A minibinder on the helix and strand surface of a Nudix hydrolase domain protein

The binder covered two helices and an N-terminal strand of a Nudix hydrolase domain-containing protein from unclassified Candidatus Izimaplasma. This surface combined exposed phenylalanines, a run of acidic residues and an accessible strand edge. All structures and binding effects reported here were computed rather than measured.

Target sequence: MEDIMELFYDGVTKDSINKENMRVACRGIVKKDGLYLMVHLKKTDIYTFPGGGIFEGESLDECAKREVLEETGIKVKALKLKISVTEYFIDSTWTNHYFTCEIDDENNVQDLTDEEKELELEVVWKSEEEIFDIFENNMTLHEQGPQVHKREFFGFINSL

Starting binder, the first parent sequence: EEFSEDDSDEEVVLKVLGLLGDNPRLTKLFLFFVTFLDIIQSPEQIALLRKQFKKLFKRYNGDLSDEDLDKLFDALEENNPDEILKEFKEAIKR

Predicted structure:
Amino acid sequence: MEDIMELFYDGVTKDSINKENMRVACRGIVKKDGLYLMVHLKKTDIYTFPGGGIFEGESLDECAKREVLEETGIKVKALKLKISVTEYFIDSTWTNHYFTCEIDDENNVQDLTDEEKELELEVVWKSEEEIFDIFENNMTLHEQGPQVHKREFFGFINSL
Amino acid sequence: EEFSEDDSDEEVVLKVLGLLGDNPRLTKLFLFFVTFLDIIQSPEQIALLRKQFKKLFKRYNGDLSDEDLDKLFDALEENNPDEILKEFKEAIKR
């Protein structure tokens, strides 16, 4: 059974958790030649592992595979759930599921959403030391950037 | 040197520096650990945070014992995290 980290923001406590707006996302962590596959939203300067929101009827594995393919053009296999992070905000509750994955096929085309294009999403490959520096120190251009990097940190350390 | 619940923020910082040595990775991990303490709300989740960070500390210094790391975490949780961060940053400038 994988661990679940719970992070509380905006003054939320266990008694004030939003149970009506509960969202789920899945993320795939891929390592190749000592580097990790990431996406960089240039407009906000936020880095994440590739991933996004689950569709109705989709399994967690299917969500991670689909999102990695759509954002990066990479098909993955051998997904292993390593950790989940639940974030409690005043108006929403988000759970991100982090999988380690293997590359199946790299010869595909991205299929970015309009939002991802607007945020200027780009695929990057980062070393372990670069990732620690980003997650620990990069305040980004968005007020929620450090929070995003804190949740991604748990995905990362459970891939090592 | 061992941590005590009566340690001042400055005494805690000096003991942390003694434990972590001059290892920049461990210093950065320590500073980052402290930033989680005000967004985690249960003993069970603090225990999980400590479990995750113990694995990281030992990855970068395998000589660190669980006992020393648990004493470090106990000391941090008994003091004001913001004051510990401030004192630590001042100490490493010296």
């Amino acid at each position: 059974m994988e661990d679940i980290m719970e992070l509380f923001y905006d003054g939320v406590t266990k008694d004030s958790i939003n149970k009506e707006n509960m969202r789920v996302a899945c993320r795939g962590i891929v390592k190749k030649d000592g580097l990790y596959l990431m996406v960089h939203l240039k407009k906000t300067d936020i880095y994440t592992f590739p991933g996004g929101g689950i569709f109705e009827g989709e399994s967690l594995d299917e969500c991670a595979k689909r999102e990695v393919l759509e954002e990066t053009g990479i098909k993955v296999k051998a997904l292993k759930l390593k950790i989940s992070v639940t974030e409690y905000f005043i108006d929403s509750t988000w759970t991100n599921h982090y999988f380690t994955c293997e590359i199946d096929d790299e010869n595909n085309v991205q299929d970015l959403t309009d939002e991802e294009k607007e945020l200027e999403l780009e695929v990057v490959w980062k070393s372990e030391e670069e990732i620690f520096d980003i997650f620990e120190n990069n305040m980004t251009l968005h007020e929620q950037g450090p929070q995003v990097h804190k949740r991604e940190f748990f995905g990362f350390i459970n891939s090592l | 040197e061992e941590f005590s619940e009566d340690d001042s923020d400055e005494e805690v910082v000096l003991k942390v520096l003694g434990l972590l040595g001059d290892n920049p990775r461990l210093t950065k991990l320590f500073l980052f650990f402290v930033t989680f303490l005000d967004i985690i709300q249960s003993p069970e989740q603090i225990a999980l945070l400590r479990k995750q960070f113990k694995k990281l500390f030992k990855r970068y210094n395998g000589d660190l014992s669980d006992e020393d790391l648990d004493k470090l975490f106990d000391a941090l949780e008994e003091n004001n995290p913001d004051e510990i961060l401030k004192e630590f940053k001042e100490a490493i400038k010296r």

The second and third helices of the 94-residue binder, and the loop between them, formed the interface. All mutations were in the binder.

The mutant L29→F, T35→S, L56→F, Y60→Q underperformed badly in silico. In the third helix, Q60 kept a hydrogen bond to target E128 but lacked the ring that had rested on target F132, while F56 touched target L160 instead of F153. Poorer coverage of these phenylalanines may have been the cost.

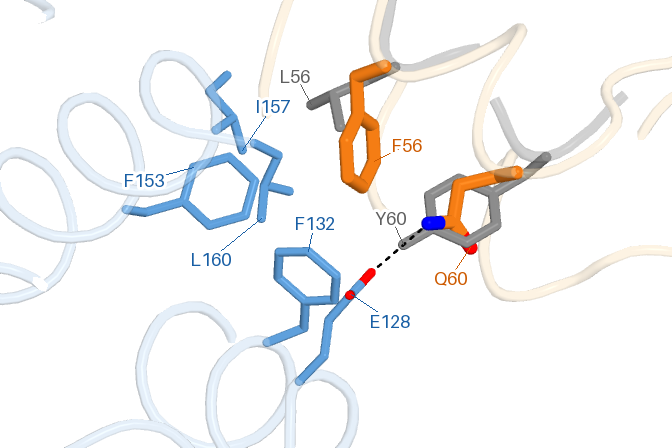
L56→F and Y60→Q near target E128, F132 and F153, with old side chains gray, new ones orange and target residues blue. Throughout, dashed lines are the polar contacts of just the one model drawn; the discussion ignores those that don't recur across predictions.

R25→I, K28→R and I39→V together were predicted to be severely damaging. In the second helix, uncharged I25 lost the salt bridges to target E129 and E136, and new ones from R28 to target D133 and E136 apparently did not compensate. V39 kept its backbone hydrogen bond with target F8.

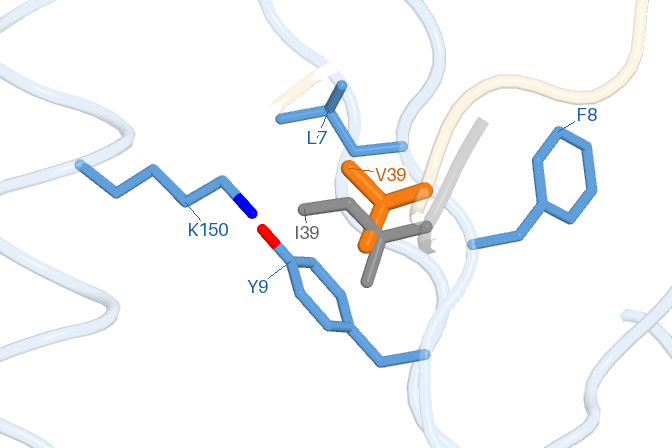
I39→V beside target L7, F8 and Y9.

K28→G, F36→N, Q45→S and L48→Q were predicted to be tolerated, with no net gain. N36 gave up contact with target F153 but hydrogen-bonded to target K150. S45 retained one of two bonds to the target strand's backbone, and Q48 bonded to target N158, so polar gains may have offset the losses.

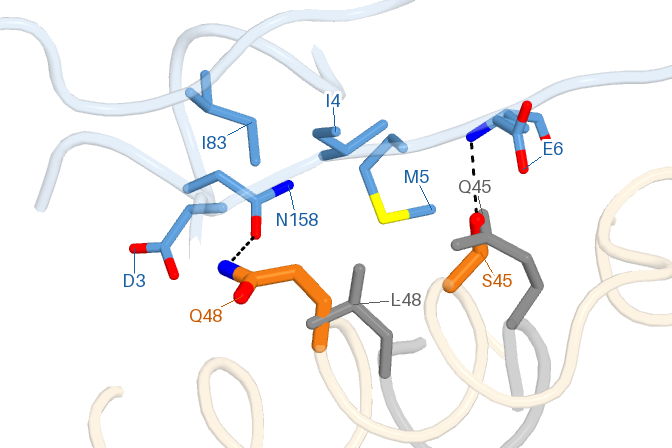
L48→Q and Q45→S near target M5, E6 and N158.

With T35→S, F36→S, L48→Q and D63→E, the modelled interface was about as good as before. Position 36 again traded aromatic packing for a hydrogen bond to target K150, while Q48 reached the backbone of target I4. Residue 63 had no lasting target contact in either form.

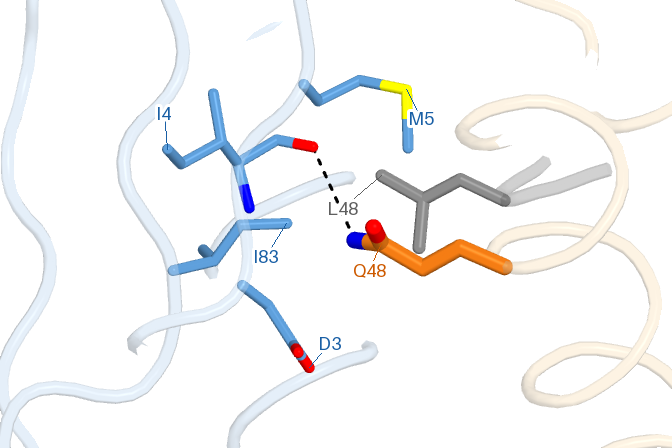
L48→Q near target D3, I4 and M5.

F36→M, Q41→R and Q45→I made the modelled interface deteriorate sharply. The mutant could not be placed reliably, so its contacts were unknown. Both glutamines had hydrogen-bonded to the target backbone, which the side chain of isoleucine cannot do.

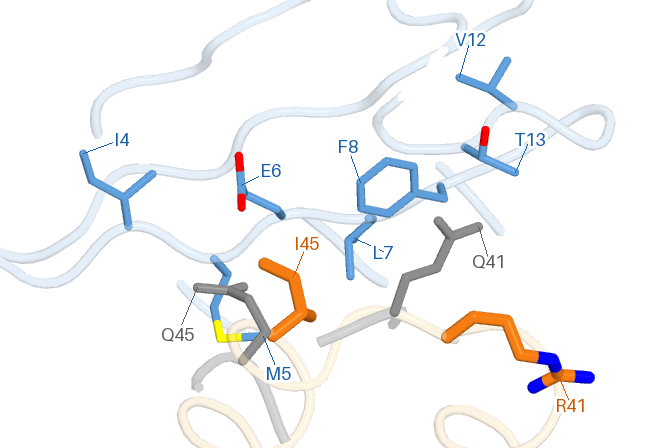
Q45→I and Q41→R, laid onto the earlier pose, near target I4, E6 and V12.

The combination L29→F, F32→Q, I39→V outperformed the parent sequence in silico and replaced it. F29 packed against target F132 and F153, as leucine had, and V39 preserved the strand contacts. Q32 kept only target F153 of the phenylalanine's former partners. The contacts did not explain the gain, and L29→F and I39→V had each appeared in a poorer mutant.

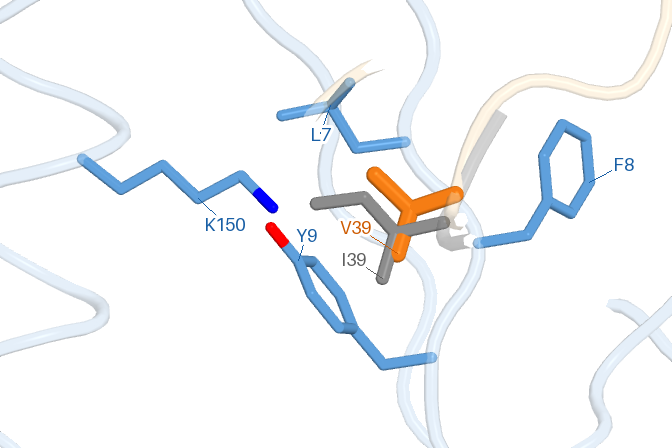
I39→V against target L7, F8 and Y9.

F29→Q, T35→V, F36→Y and L49→I were predicted to be highly damaging. Q29 largely withdrew from target F132 and F153, probably leaving a hydrophobic patch uncovered. V35 lost the backbone hydrogen bond to target K150, whereas Y36 and I49 kept their predecessors' packing partners.

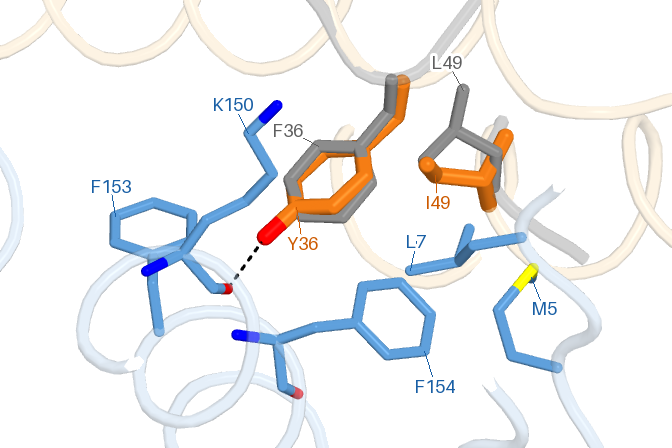
F36→Y and L49→I near target K150, F153 and F154.

After T35→S, D38→Q, L48→K and I92→E, the modelled interface improved, and this mutant became the parent sequence. S35 kept the backbone bond to target K150, and binder K28 gained a hydrogen bond to target N137. K48 only grazed target D3 and M5, where leucine had packed, and residues 38 and 92 made no steady contact. More polar side chains may have suited exposed positions, but no mutation was tested alone.

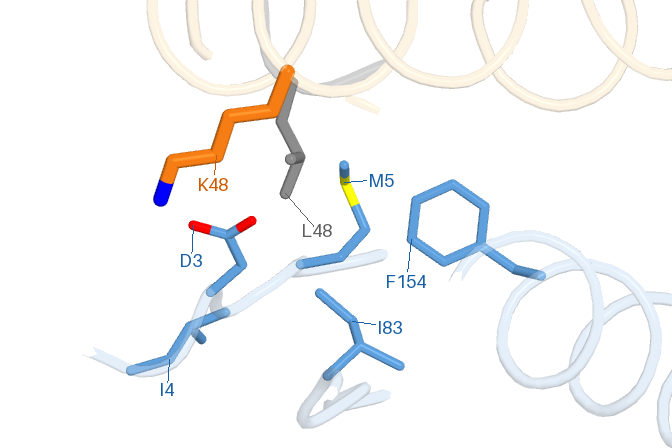
L48→K near target D3, I4 and M5.

The mutant K28→R, S35→P, F36→I, Q52→M underperformed by a wide margin in silico. Proline, which tends to distort helices, lost the bond to target K150, and I36 retained only target F154. R28 exchanged the bond to target N137 for a salt bridge with D133, while M52 gained hydrophobic contacts without rescuing the design.

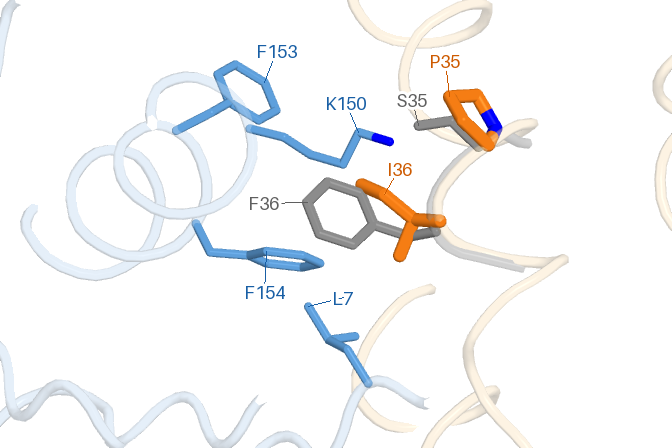
F36→I and S35→P near target K150, F153 and F154.

A large deterioration of the modelled interface followed R25→K, F36→D and Q41→F. K25 kept its charge but lost the salt bridge to target E129 and the packing on F132, suggesting that arginine's broad guanidinium group mattered. D36 made almost no contact, and F41 could not hydrogen-bond to the backbone of target V12.

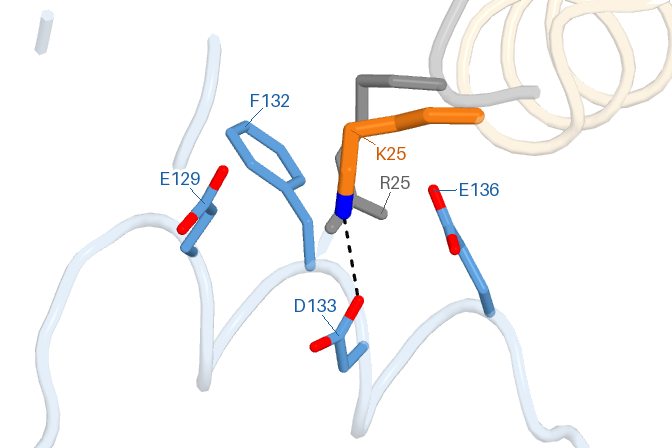
R25→K near target E129, F132, D133 and E136.

R25→Y, Q32→R, F36→L and F53→L were predicted to be strongly damaging. Y25 packed on target F132 but formed no salt bridges. The smaller leucines lost hydrophobic contacts, L36 with target F153 and F154, and L53 with target I157. R32 added a bond to the backbone of target F135, evidently too little in return.

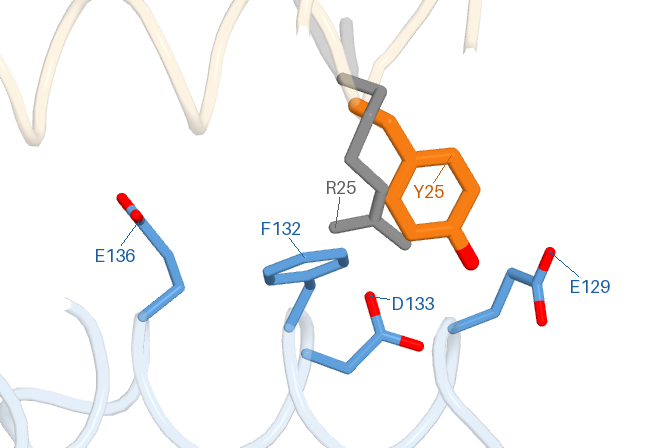
R25→Y near target E129, F132 and E136.

The mutant F29→Y, V39→A, Y60→F underperformed markedly in silico. F60 still lay on target F132 but, lacking a hydroxyl, lost the hydrogen bonds to target E128 and E129. A39 no longer packed against target F8. These losses probably outweighed the new bond from Y29 to target E136.

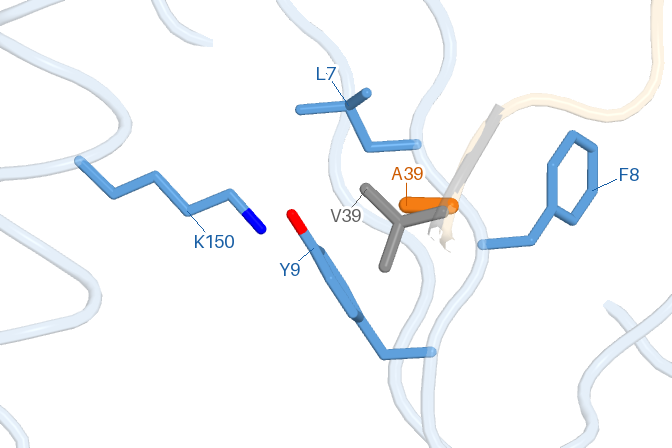
V39→A beside target L7, F8 and Y9.

With R25→L, F36→L, Q52→N and K55→N, the modelled interface deteriorated. L25 lost all the salt bridges to the target's acidic helix, and L36 again fell short of target F153 and F154. N52 hydrogen-bonded to target N158, while position 55 had barely been involved.

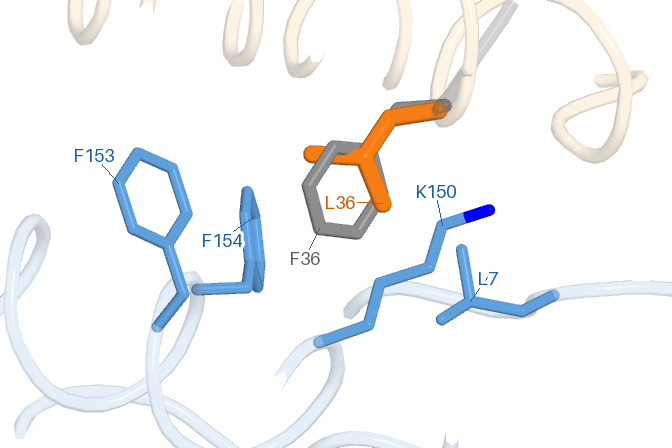
F36→L near target L7, K150, F153 and F154.

F36→L, V39→I, K48→R and Q52→W were predicted to be very damaging. L36 touched only target K150, and binder S35 lost its bond to that lysine. I39 kept the valine's partners, R48 bonded to the backbone of target I4, and bulky W52 spread over target M5, I83 and F154. Added contacts thus did not ensure a better design.

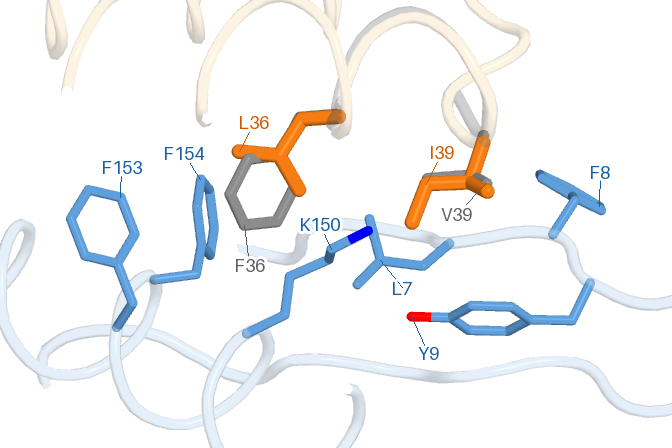
V39→I and F36→L near target L7, F8, K150 and F153.

The combination V39→I, L49→F, Q52→P underperformed in silico. I39 packed on target K150 instead of F8, and F49 added target M5. P52 gained contacts but may have strained the third helix, where binder Q45 lost its bond to the backbone of target I4.

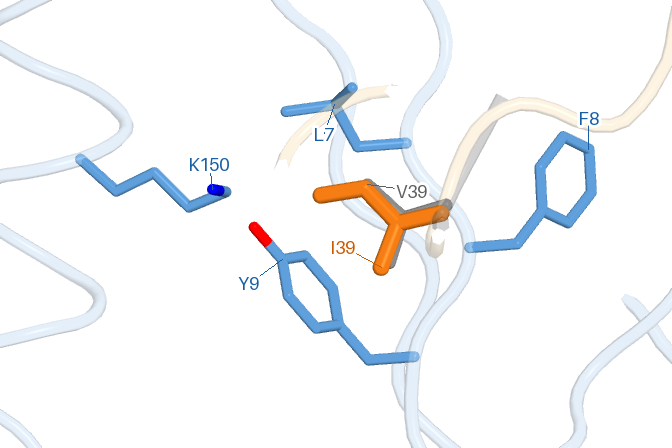
V39→I near target L7, F8, Y9 and K150.

R25→N, V39→Y and L56→M caused the modelled interface to deteriorate steeply. Short, neutral N25 offered one hydrogen bond to target E129 in place of the salt bridges, and M56 lost target F153. Y39 extended to target K150, possibly displacing it from binder S35, whose bond to it disappeared.

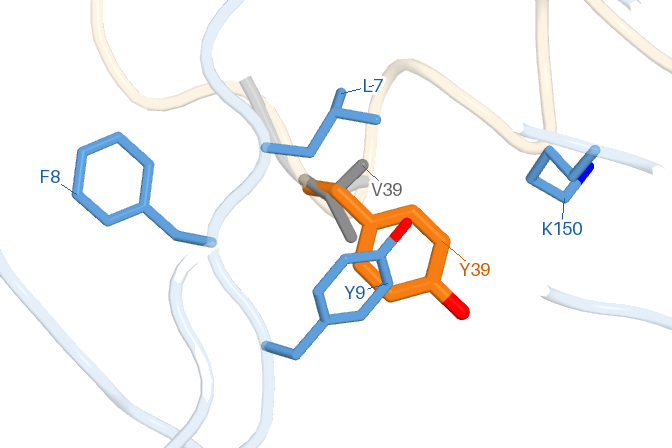
V39→Y near target L7, F8, Y9 and K150.

S35→E, F36→E, L56→G and Y60→R were predicted to be severely damaging. E35 formed a salt bridge with target K150, and R60 left target E128 and E129 for D133 and E136. However, G56 all but vacated the hydrophobic patch and E36 retained only target F154, so the new charge pairs apparently could not replace the packing.

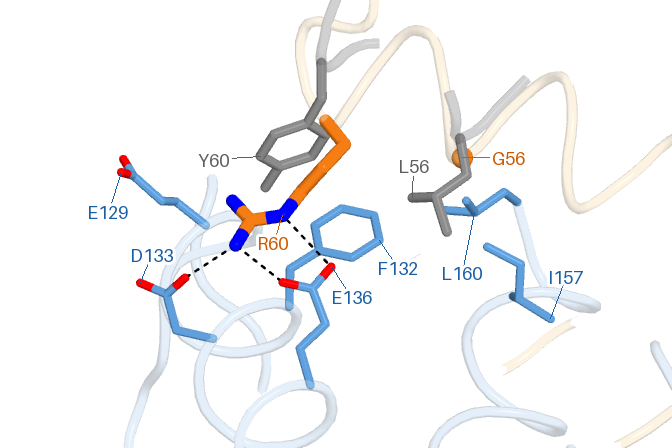
Y60→R and L56→G near target F132, D133, E136 and I157, with the old binder laid onto the new pose.

The mutant Q45→R, L49→F, R59→M underperformed greatly in silico. M59 lost the salt bridge with target E128, and R45 lost the backbone bond to target E6, likely loosening both ends of the third helix. F49 packed on target F154, as leucine had.

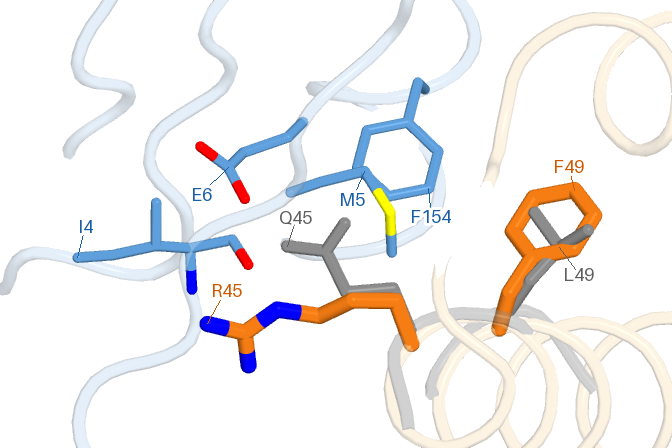
Q45→R and L49→F near target I4, M5, E6 and F154.

The best design overall carried L29→F, F32→Q, T35→S, D38→Q, I39→V, L48→K and I92→E. It outperformed the starting binder in silico, and its interface was predicted with confidence.

Final binder: EEFSEDDSDEEVVLKVLGLLGDNPRLTKFFLQFVSFLQVIQSPEQIAKLRKQFKKLFKRYNGDLSDEDLDKLFDALEENNPDEILKEFKEAEKR

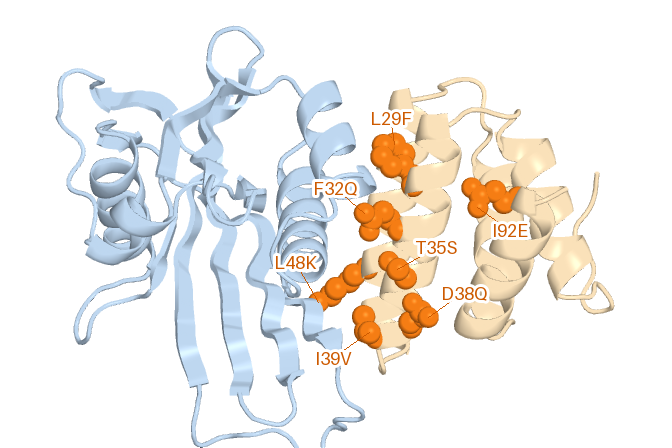
The final complex, with the target pale blue, the binder pale orange and the changed side chains as orange spheres.

Because mutations always came in groups, preferences at single positions remained inferences. The predictions favored hydrophobic binder residues F29, L49, F53 and L56 over target F132, F153, F154 and I157. Along the target's acidic helix, they favored arginines at binder positions 25 and 59 and a tyrosine at 60, supplying both ring and hydroxyl. At the target strand, they favored a compact valine at binder position 39, with Q41 and Q45 hydrogen-bonding to the backbone.

Binder positions 32, 35 and 48 accepted polar side chains. Position 36 kept its phenylalanine, although asparagine or serine bonding to target K150 was tolerated alongside Q48. The predictions argued against replacing binder R25, L56 or Y60, putting aliphatic or acidic residues at 36, adding bulk at 49 or 52, and introducing proline into the interface helices.